The binder covers a largely hydrophobic face of β-strands, edged by loops, on a cupin 2 conserved barrel domain protein from Caldicellulosiruptor.

Target: MPKRNIKEEPVMFGDPGFSSWGIAYYKKGQKNIVERHTHDCDEYYFVLEGKLKVTSEDKEYILEKGDMLWTKMGDFHEIVEALEDTTMFWLEGPLMGKRRKGHQYEL

Starting three-helix minibinder: RGYADLMLELIQNFLNGISEEEFRKQLKELMKEMVKETGISKEEAAQIAKIMLRSYRKWRRENQ

All structures and binding effects here, however plausible, are computed rather than measured. Each trial mutates the reference, the best binder so far. Mutated residues belong to the binder, and the residues they contact belong to the target.

## Trial 1

Problem: In helix 1, Met7 packs against Leu48 and Phe89, and Leu15 against Arg4, Ile6 and Val11. Does Met7Gln/Leu15Asp undermine the reference's predicted binding?

Solution: Yes, severely. No reliable pose emerges. Polar groups probably suit these greasy surfaces poorly, though either mutation could be responsible.

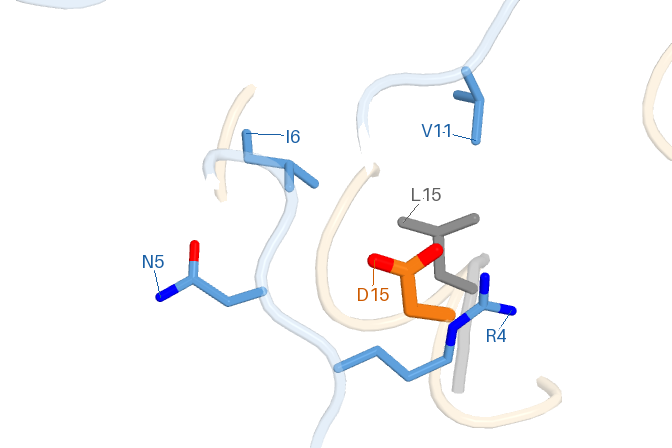
Leu15Asp overlaid on the reference pose near Arg4, Ile6 and Val11, with the old side chain gray, the new orange and target residues blue. Here and below, any dashes link polar atoms that lie close in one sampled model; the discussion ignores those that don't recur across predictions.

## Trial 2

Problem: Ala4 lies against Leu48 and Lys65; Leu30, in helix 2, has no steady partner. Is Ala4Thr/Leu30Ala predicted to bind more tightly?

Solution: Yes, and it becomes the reference. Thr4 keeps both partners and Ala30 has none. Threonine may fill the space better, but the contacts show no clear cause.

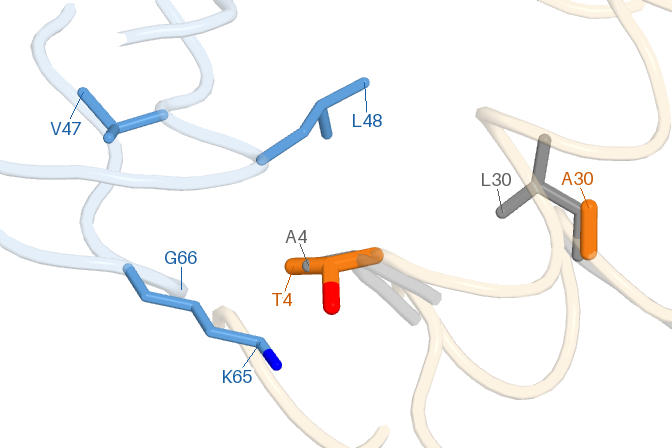
Ala4Thr/Leu30Ala, with target Leu48 and Lys65.

## Trial 3

Problem: Tyr3 rests on Phe46 and Gly66, hydrogen-bonding to the latter's backbone. Glu44, in helix 3, hydrogen-bonds to Tyr44. Does Tyr3Phe/Glu44Asp strengthen predicted binding?

Solution: No, it weakens. Asp44 keeps its bond, while Phe3 touches Phe46 and Leu48 but loses Gly66. The missing hydroxyl is the likelier cause.

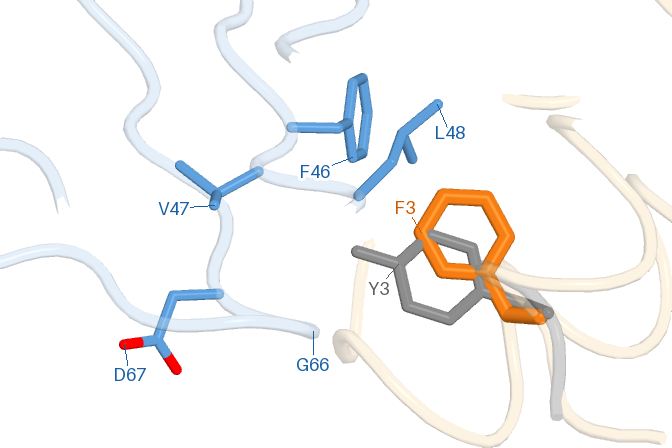
Tyr3Phe beside target Phe46, Leu48 and Gly66.

## Trial 4

Problem: Thr4 meets Leu48 and Lys65, and Asp5 grazes Lys65. Does Thr4Ser/Asp5Met cost any predicted binding?

Solution: Yes. Ser4 retains its partners, but Met5 finds none. Losing threonine's methyl group, or the negative charge near the lysine, could explain it.

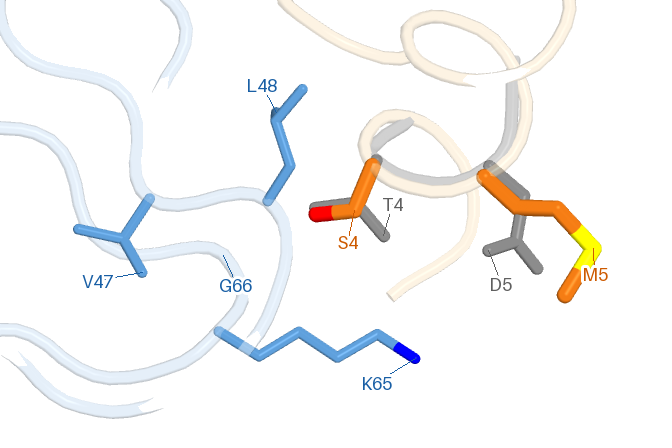
Thr4Ser/Asp5Met near target Leu48 and Lys65.

## Trial 5

Problem: Leu15 now leans on Phe13, and Lys58 brushes Gly14. Does Leu15Asn/Lys58Ser undermine the modelled binding?

Solution: Yes. Asn15 leaves Phe13 for Ile6 and Arg4, bonding to the Arg4 backbone as binder Asn16 loses that bond. Ser58 makes no lasting contact. Hydrophobic packing seems to be surrendered for little return.

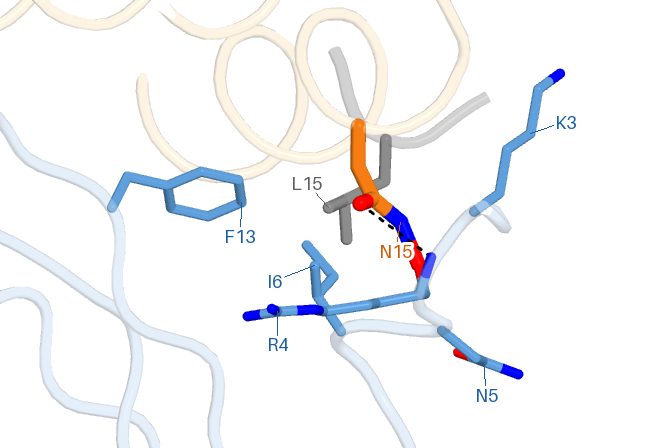
Leu15Asn among target Arg4, Ile6 and Phe13.

## Trial 6

Problem: Met7 sits on Leu48 and Phe89, and Phe14 on Phe13 and Trp21. Is Met7Ser/Phe14Met predicted to bind more tightly?

Solution: No, far more weakly, with no dependable pose. As in trial 1, position 7 turns polar, which casts suspicion on it without clearing Phe14Met.

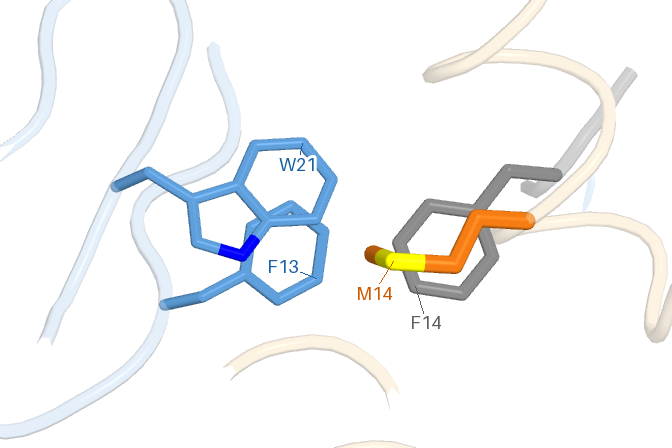
Phe14Met beside target Phe13 and Trp21.

## Trial 7

Problem: Leu8 touches Leu48, Glu49 and Thr87; Thr38, in helix 2, touches Phe46. Does Leu8Glu/Thr38Val strengthen predicted binding?

Solution: No, it weakens. Glu8 meets Ile6 and Leu48 and forms a salt bridge with Lys7, but sits near the like-charged Glu49. Val38 shifts to Met68. Repulsion may outweigh the new bridge.

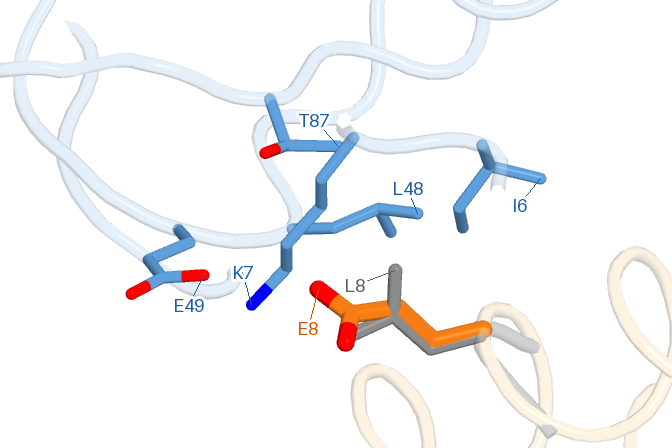
Leu8Glu near target Lys7, Leu48 and Glu49.

## Trial 8

Problem: Arg1 has no steady partner, while Phe14 contacts Phe13 and Trp21. Does Arg1Lys/Phe14Met cost any predicted binding?

Solution: No, binding roughly holds, and the reference stays. Lys1 remains free and Met14 keeps both aromatic partners, although binder Asn16 loses its backbone bond. Methionine apparently substitutes well, implicating Met7Ser in trial 6.

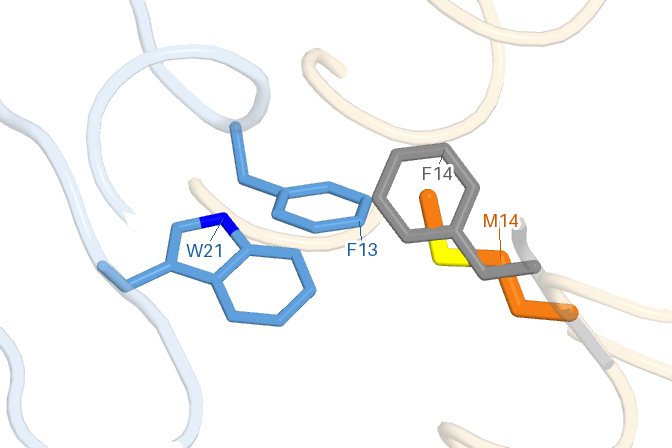
Phe14Met with target Phe13 and Trp21.

## Trial 9

Problem: Gln12 hydrogen-bonds to the Arg4 backbone, and Phe14 packs against Phe13 and Trp21. Does Gln12Met/Phe14Val undermine predicted binding?

Solution: Yes, greatly. Met12 touches Ile6 but forfeits the bond, Val14 reaches only Phe13, and binder Asn16 releases the target's N-terminal loop. Lost hydrogen bonds and valine's short reach may both contribute.

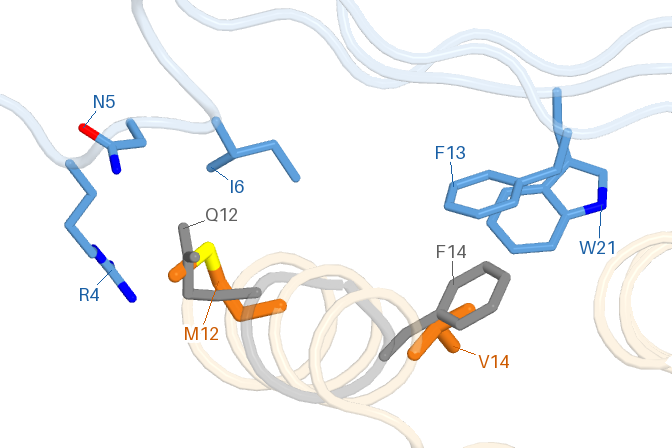
Gln12Met/Phe14Val near target Arg4, Ile6, Phe13 and Trp21.

## Trial 10

Problem: Asn16 touches Lys3 and bonds to the Arg4 backbone. Ile51, in helix 3, contacts Ser19 and Leu91. Is Asn16Tyr/Ile51Glu predicted to bind more tightly?

Solution: No, more weakly. Tyr16 keeps only Lys3, and Glu51 only Ser19. Either the missing hydrogen bond or the lost hydrophobic contact could account for it.

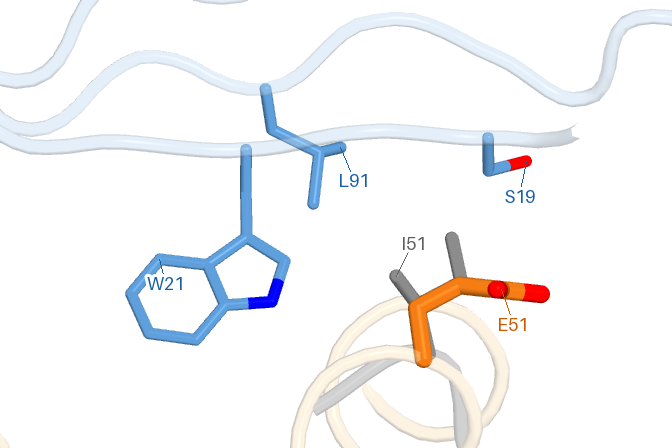
Ile51Glu beside target Ser19 and Leu91.

## Trial 11

Problem: Tyr3 packs on Phe46 and bonds to the Gly66 backbone; Gln47 skims Pro94. Does Tyr3Phe/Gln47Glu strengthen predicted binding?

Solution: No, it falls sharply, leaving no trustworthy pose. The hydroxyl is again suspect, but Phe3 held a pose in trial 3, so the added charge may also matter.

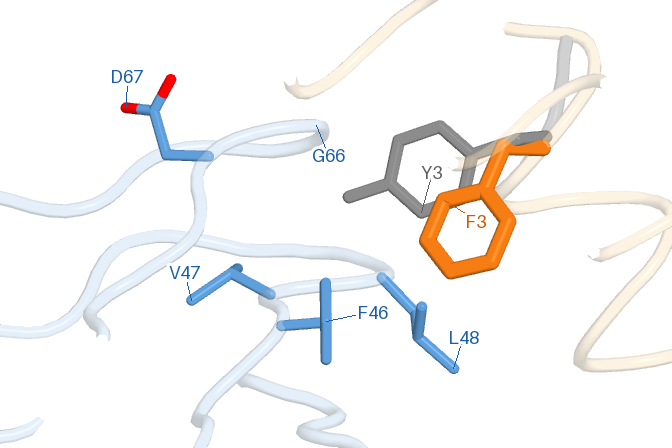
Tyr3Phe near target Phe46 and Gly66.

## Trial 12

Problem: In helix 3, Ile48 rests on Phe46 and Leu91, and Arg54 grazes Phe18. Does Ile48Asn/Arg54Phe cost any predicted binding?

Solution: Yes, a great deal, and the pose becomes uncertain. A polar amide facing hydrophobic side chains is the likelier problem, though Arg54Phe may share the blame.

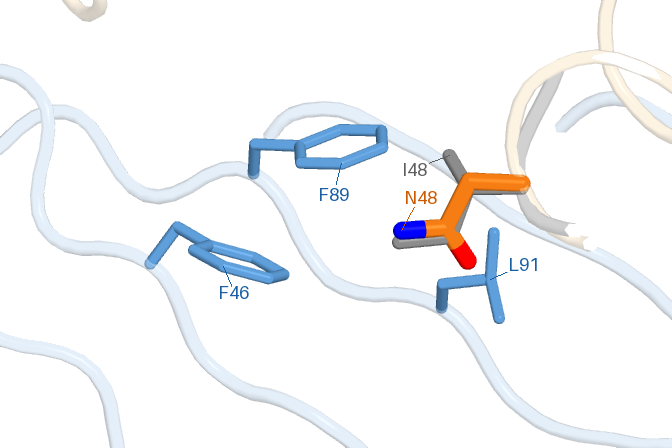
Ile48Asn overlaid on the reference pose near target Phe46 and Leu91.

## Trial 13

Problem: Ile11 nestles against Trp21, Ile23 and Phe89; Glu44 bonds to Tyr44. Does Ile11Trp/Glu44Ile undermine the modelled binding?

Solution: Yes. Trp11 adds Ile6, Val11 and Phe13 but leaves Phe89, and binder Leu15 loses Phe13. Ile44 packs on Tyr44 without bonding. The bulky indole may crowd out a better fit.

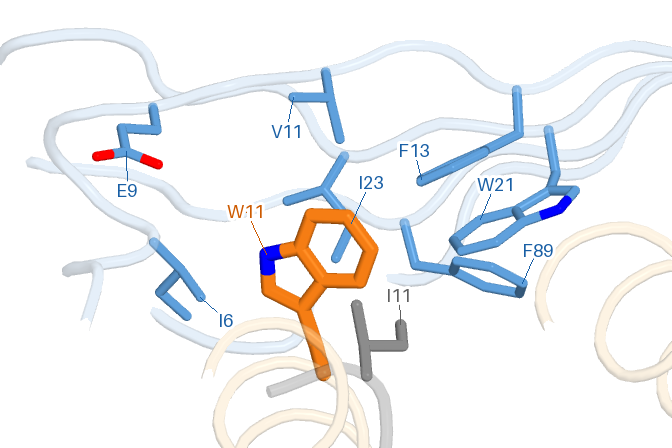
Ile11Trp among target Phe13, Trp21, Ile23 and Phe89.

## Trial 14

Problem: Tyr3 bonds to the Gly66 backbone and Asn16 to that of Arg4. Is Tyr3Phe/Asn16Ser predicted to bind more tightly?

Solution: No, far more weakly, without a convincing pose. Phenylalanine cannot make its bond and serine may be too short, plausibly loosening both ends of helix 1.

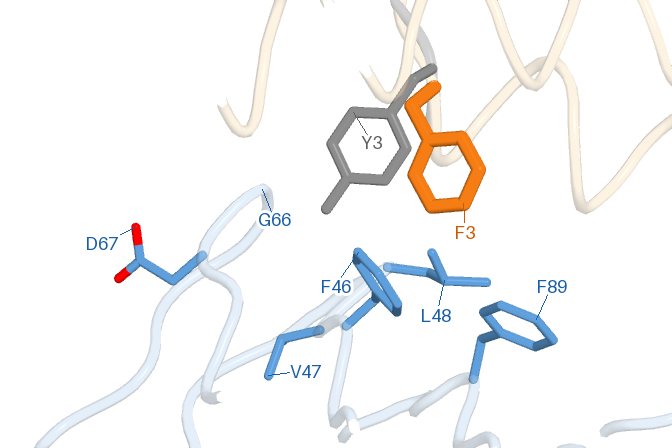
Tyr3Phe overlaid on the reference pose near target Phe46 and Gly66.

## Trial 15

Problem: At opposite ends of helix 3, Glu44 bonds to Tyr44 and Trp59 lies on Phe13. Does Glu44Pro/Trp59Phe strengthen predicted binding?

Solution: Yes, and both mutations carry forward. Pro44 only brushes Tyr44, Phe59 keeps Phe13, and binder Ile40 gains Tyr44 and Met68. Proline may steady the helix's first turn, or the smaller ring may fit better.

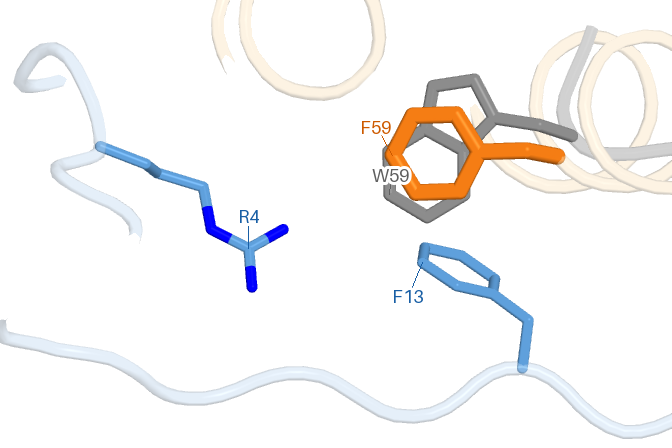
Trp59Phe near target Arg4 and Phe13.

## Trial 16

Problem: Arg1 lacks a steady partner, and Ile40, in the loop before helix 3, touches Tyr44 and Met68. Does Arg1Glu/Ile40Val cost any predicted binding?

Solution: No, it gains, giving a new reference. Glu1 stays free, Val40 meets Met68 and Trp70, and binder Glu43 also reaches Trp70. Valine may let the loop settle closer, though glutamate could also stabilize the start of helix 1.

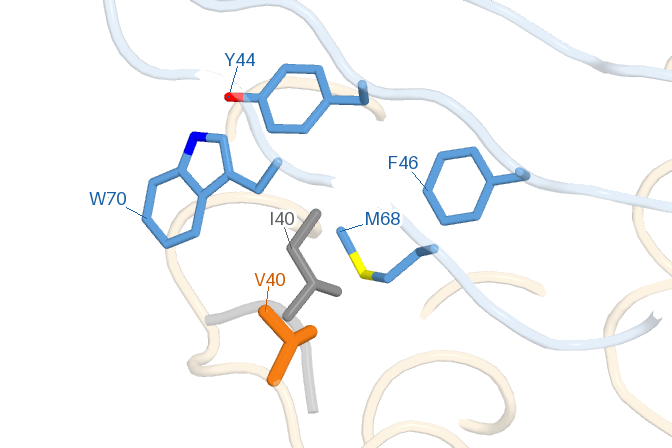
Ile40Val near target Tyr44, Met68 and Trp70.

## Trial 17

Problem: Met52 spans Trp21, Phe89 and Leu91, and Phe59 touches Phe13. Does Met52Ile/Phe59Trp undermine predicted binding?

Solution: Yes. Ile52 loses Trp21, Trp59 retains Phe13, and binder Val40 and Glu43 leave Trp70. Isoleucine may lack the reach, but restoring tryptophan could also undo part of trial 15's gain.

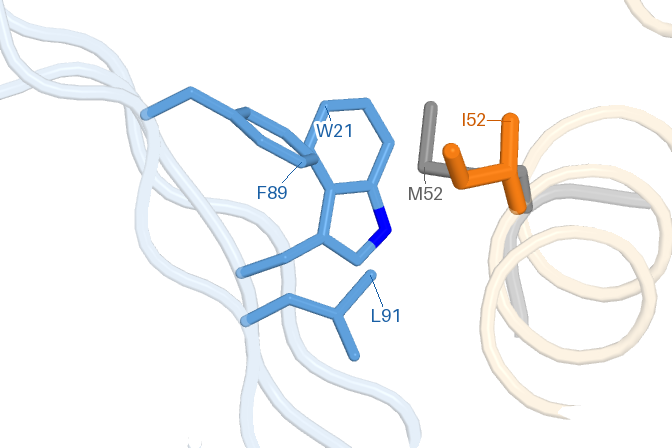
Met52Ile beside target Trp21, Phe89 and Leu91.

## Trial 18

Problem: Ser55 packs against and hydrogen-bonds to Trp21, while Lys58 now touches Asp15. Is Ser55Thr/Lys58Ser predicted to bind more tightly?

Solution: No, more weakly. Thr55 preserves both interactions, but Ser58 loses Asp15. Removing a positive charge near that aspartate may hurt, as may threonine's extra bulk.

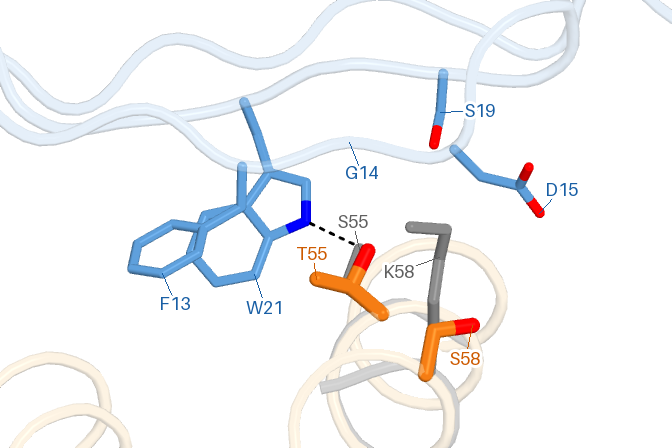
Ser55Thr/Lys58Ser near target Asp15 and Trp21.

## What the target wants

The best design comes from trial 16. It carries Arg1Glu/Ala4Thr/Leu30Ala/Ile40Val/Glu44Pro/Trp59Phe and is predicted to bind far better than the start.

Final sequence: EGYTDLMLELIQNFLNGISEEEFRKQLKEAMKEMVKETGVSKEPAAQIAKIMLRSYRKFRRENQ

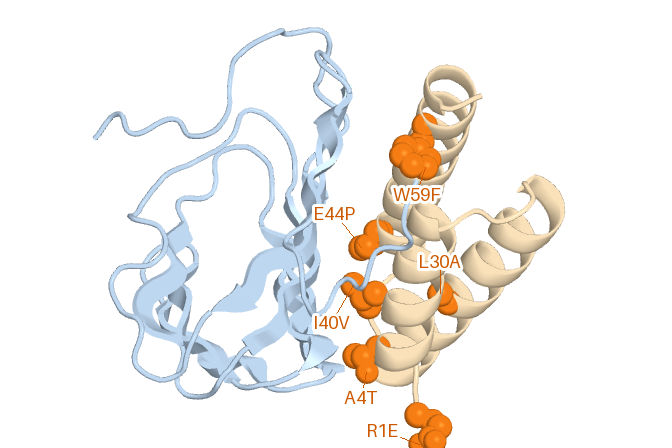
The final complex, with the target pale blue, the binder pale orange and side chains changed from the start as orange spheres.

Because mutations came in pairs, individual preferences are inferences. The predictions favor a hydrophobic center, with binder Met7, Ile11, Ile48 and Met52 covering target Trp21, Phe46, Phe89 and Leu91. Beside it, binder position 14 needs a long nonpolar side chain, phenylalanine or methionine, to reach both Phe13 and Trp21. Binder Leu8, Leu15 and Ile51 appear best kept hydrophobic.

At the edges, the predictions favor hydrogen bonds from binder Tyr3 to the Gly66 backbone and from binder Gln12 and Asn16 to the target's N-terminal loop. They also favor binder Ser55 against Trp21, Lys58 near Asp15, compact Val40 and Pro44 near Trp70, Thr4 on Leu48, and Phe59 on Phe13.

They argue against polar groups in the center, an acid beside target Glu49, excess bulk at binder position 11, and any swap that removes the hydrogen bonds anchoring helix 1.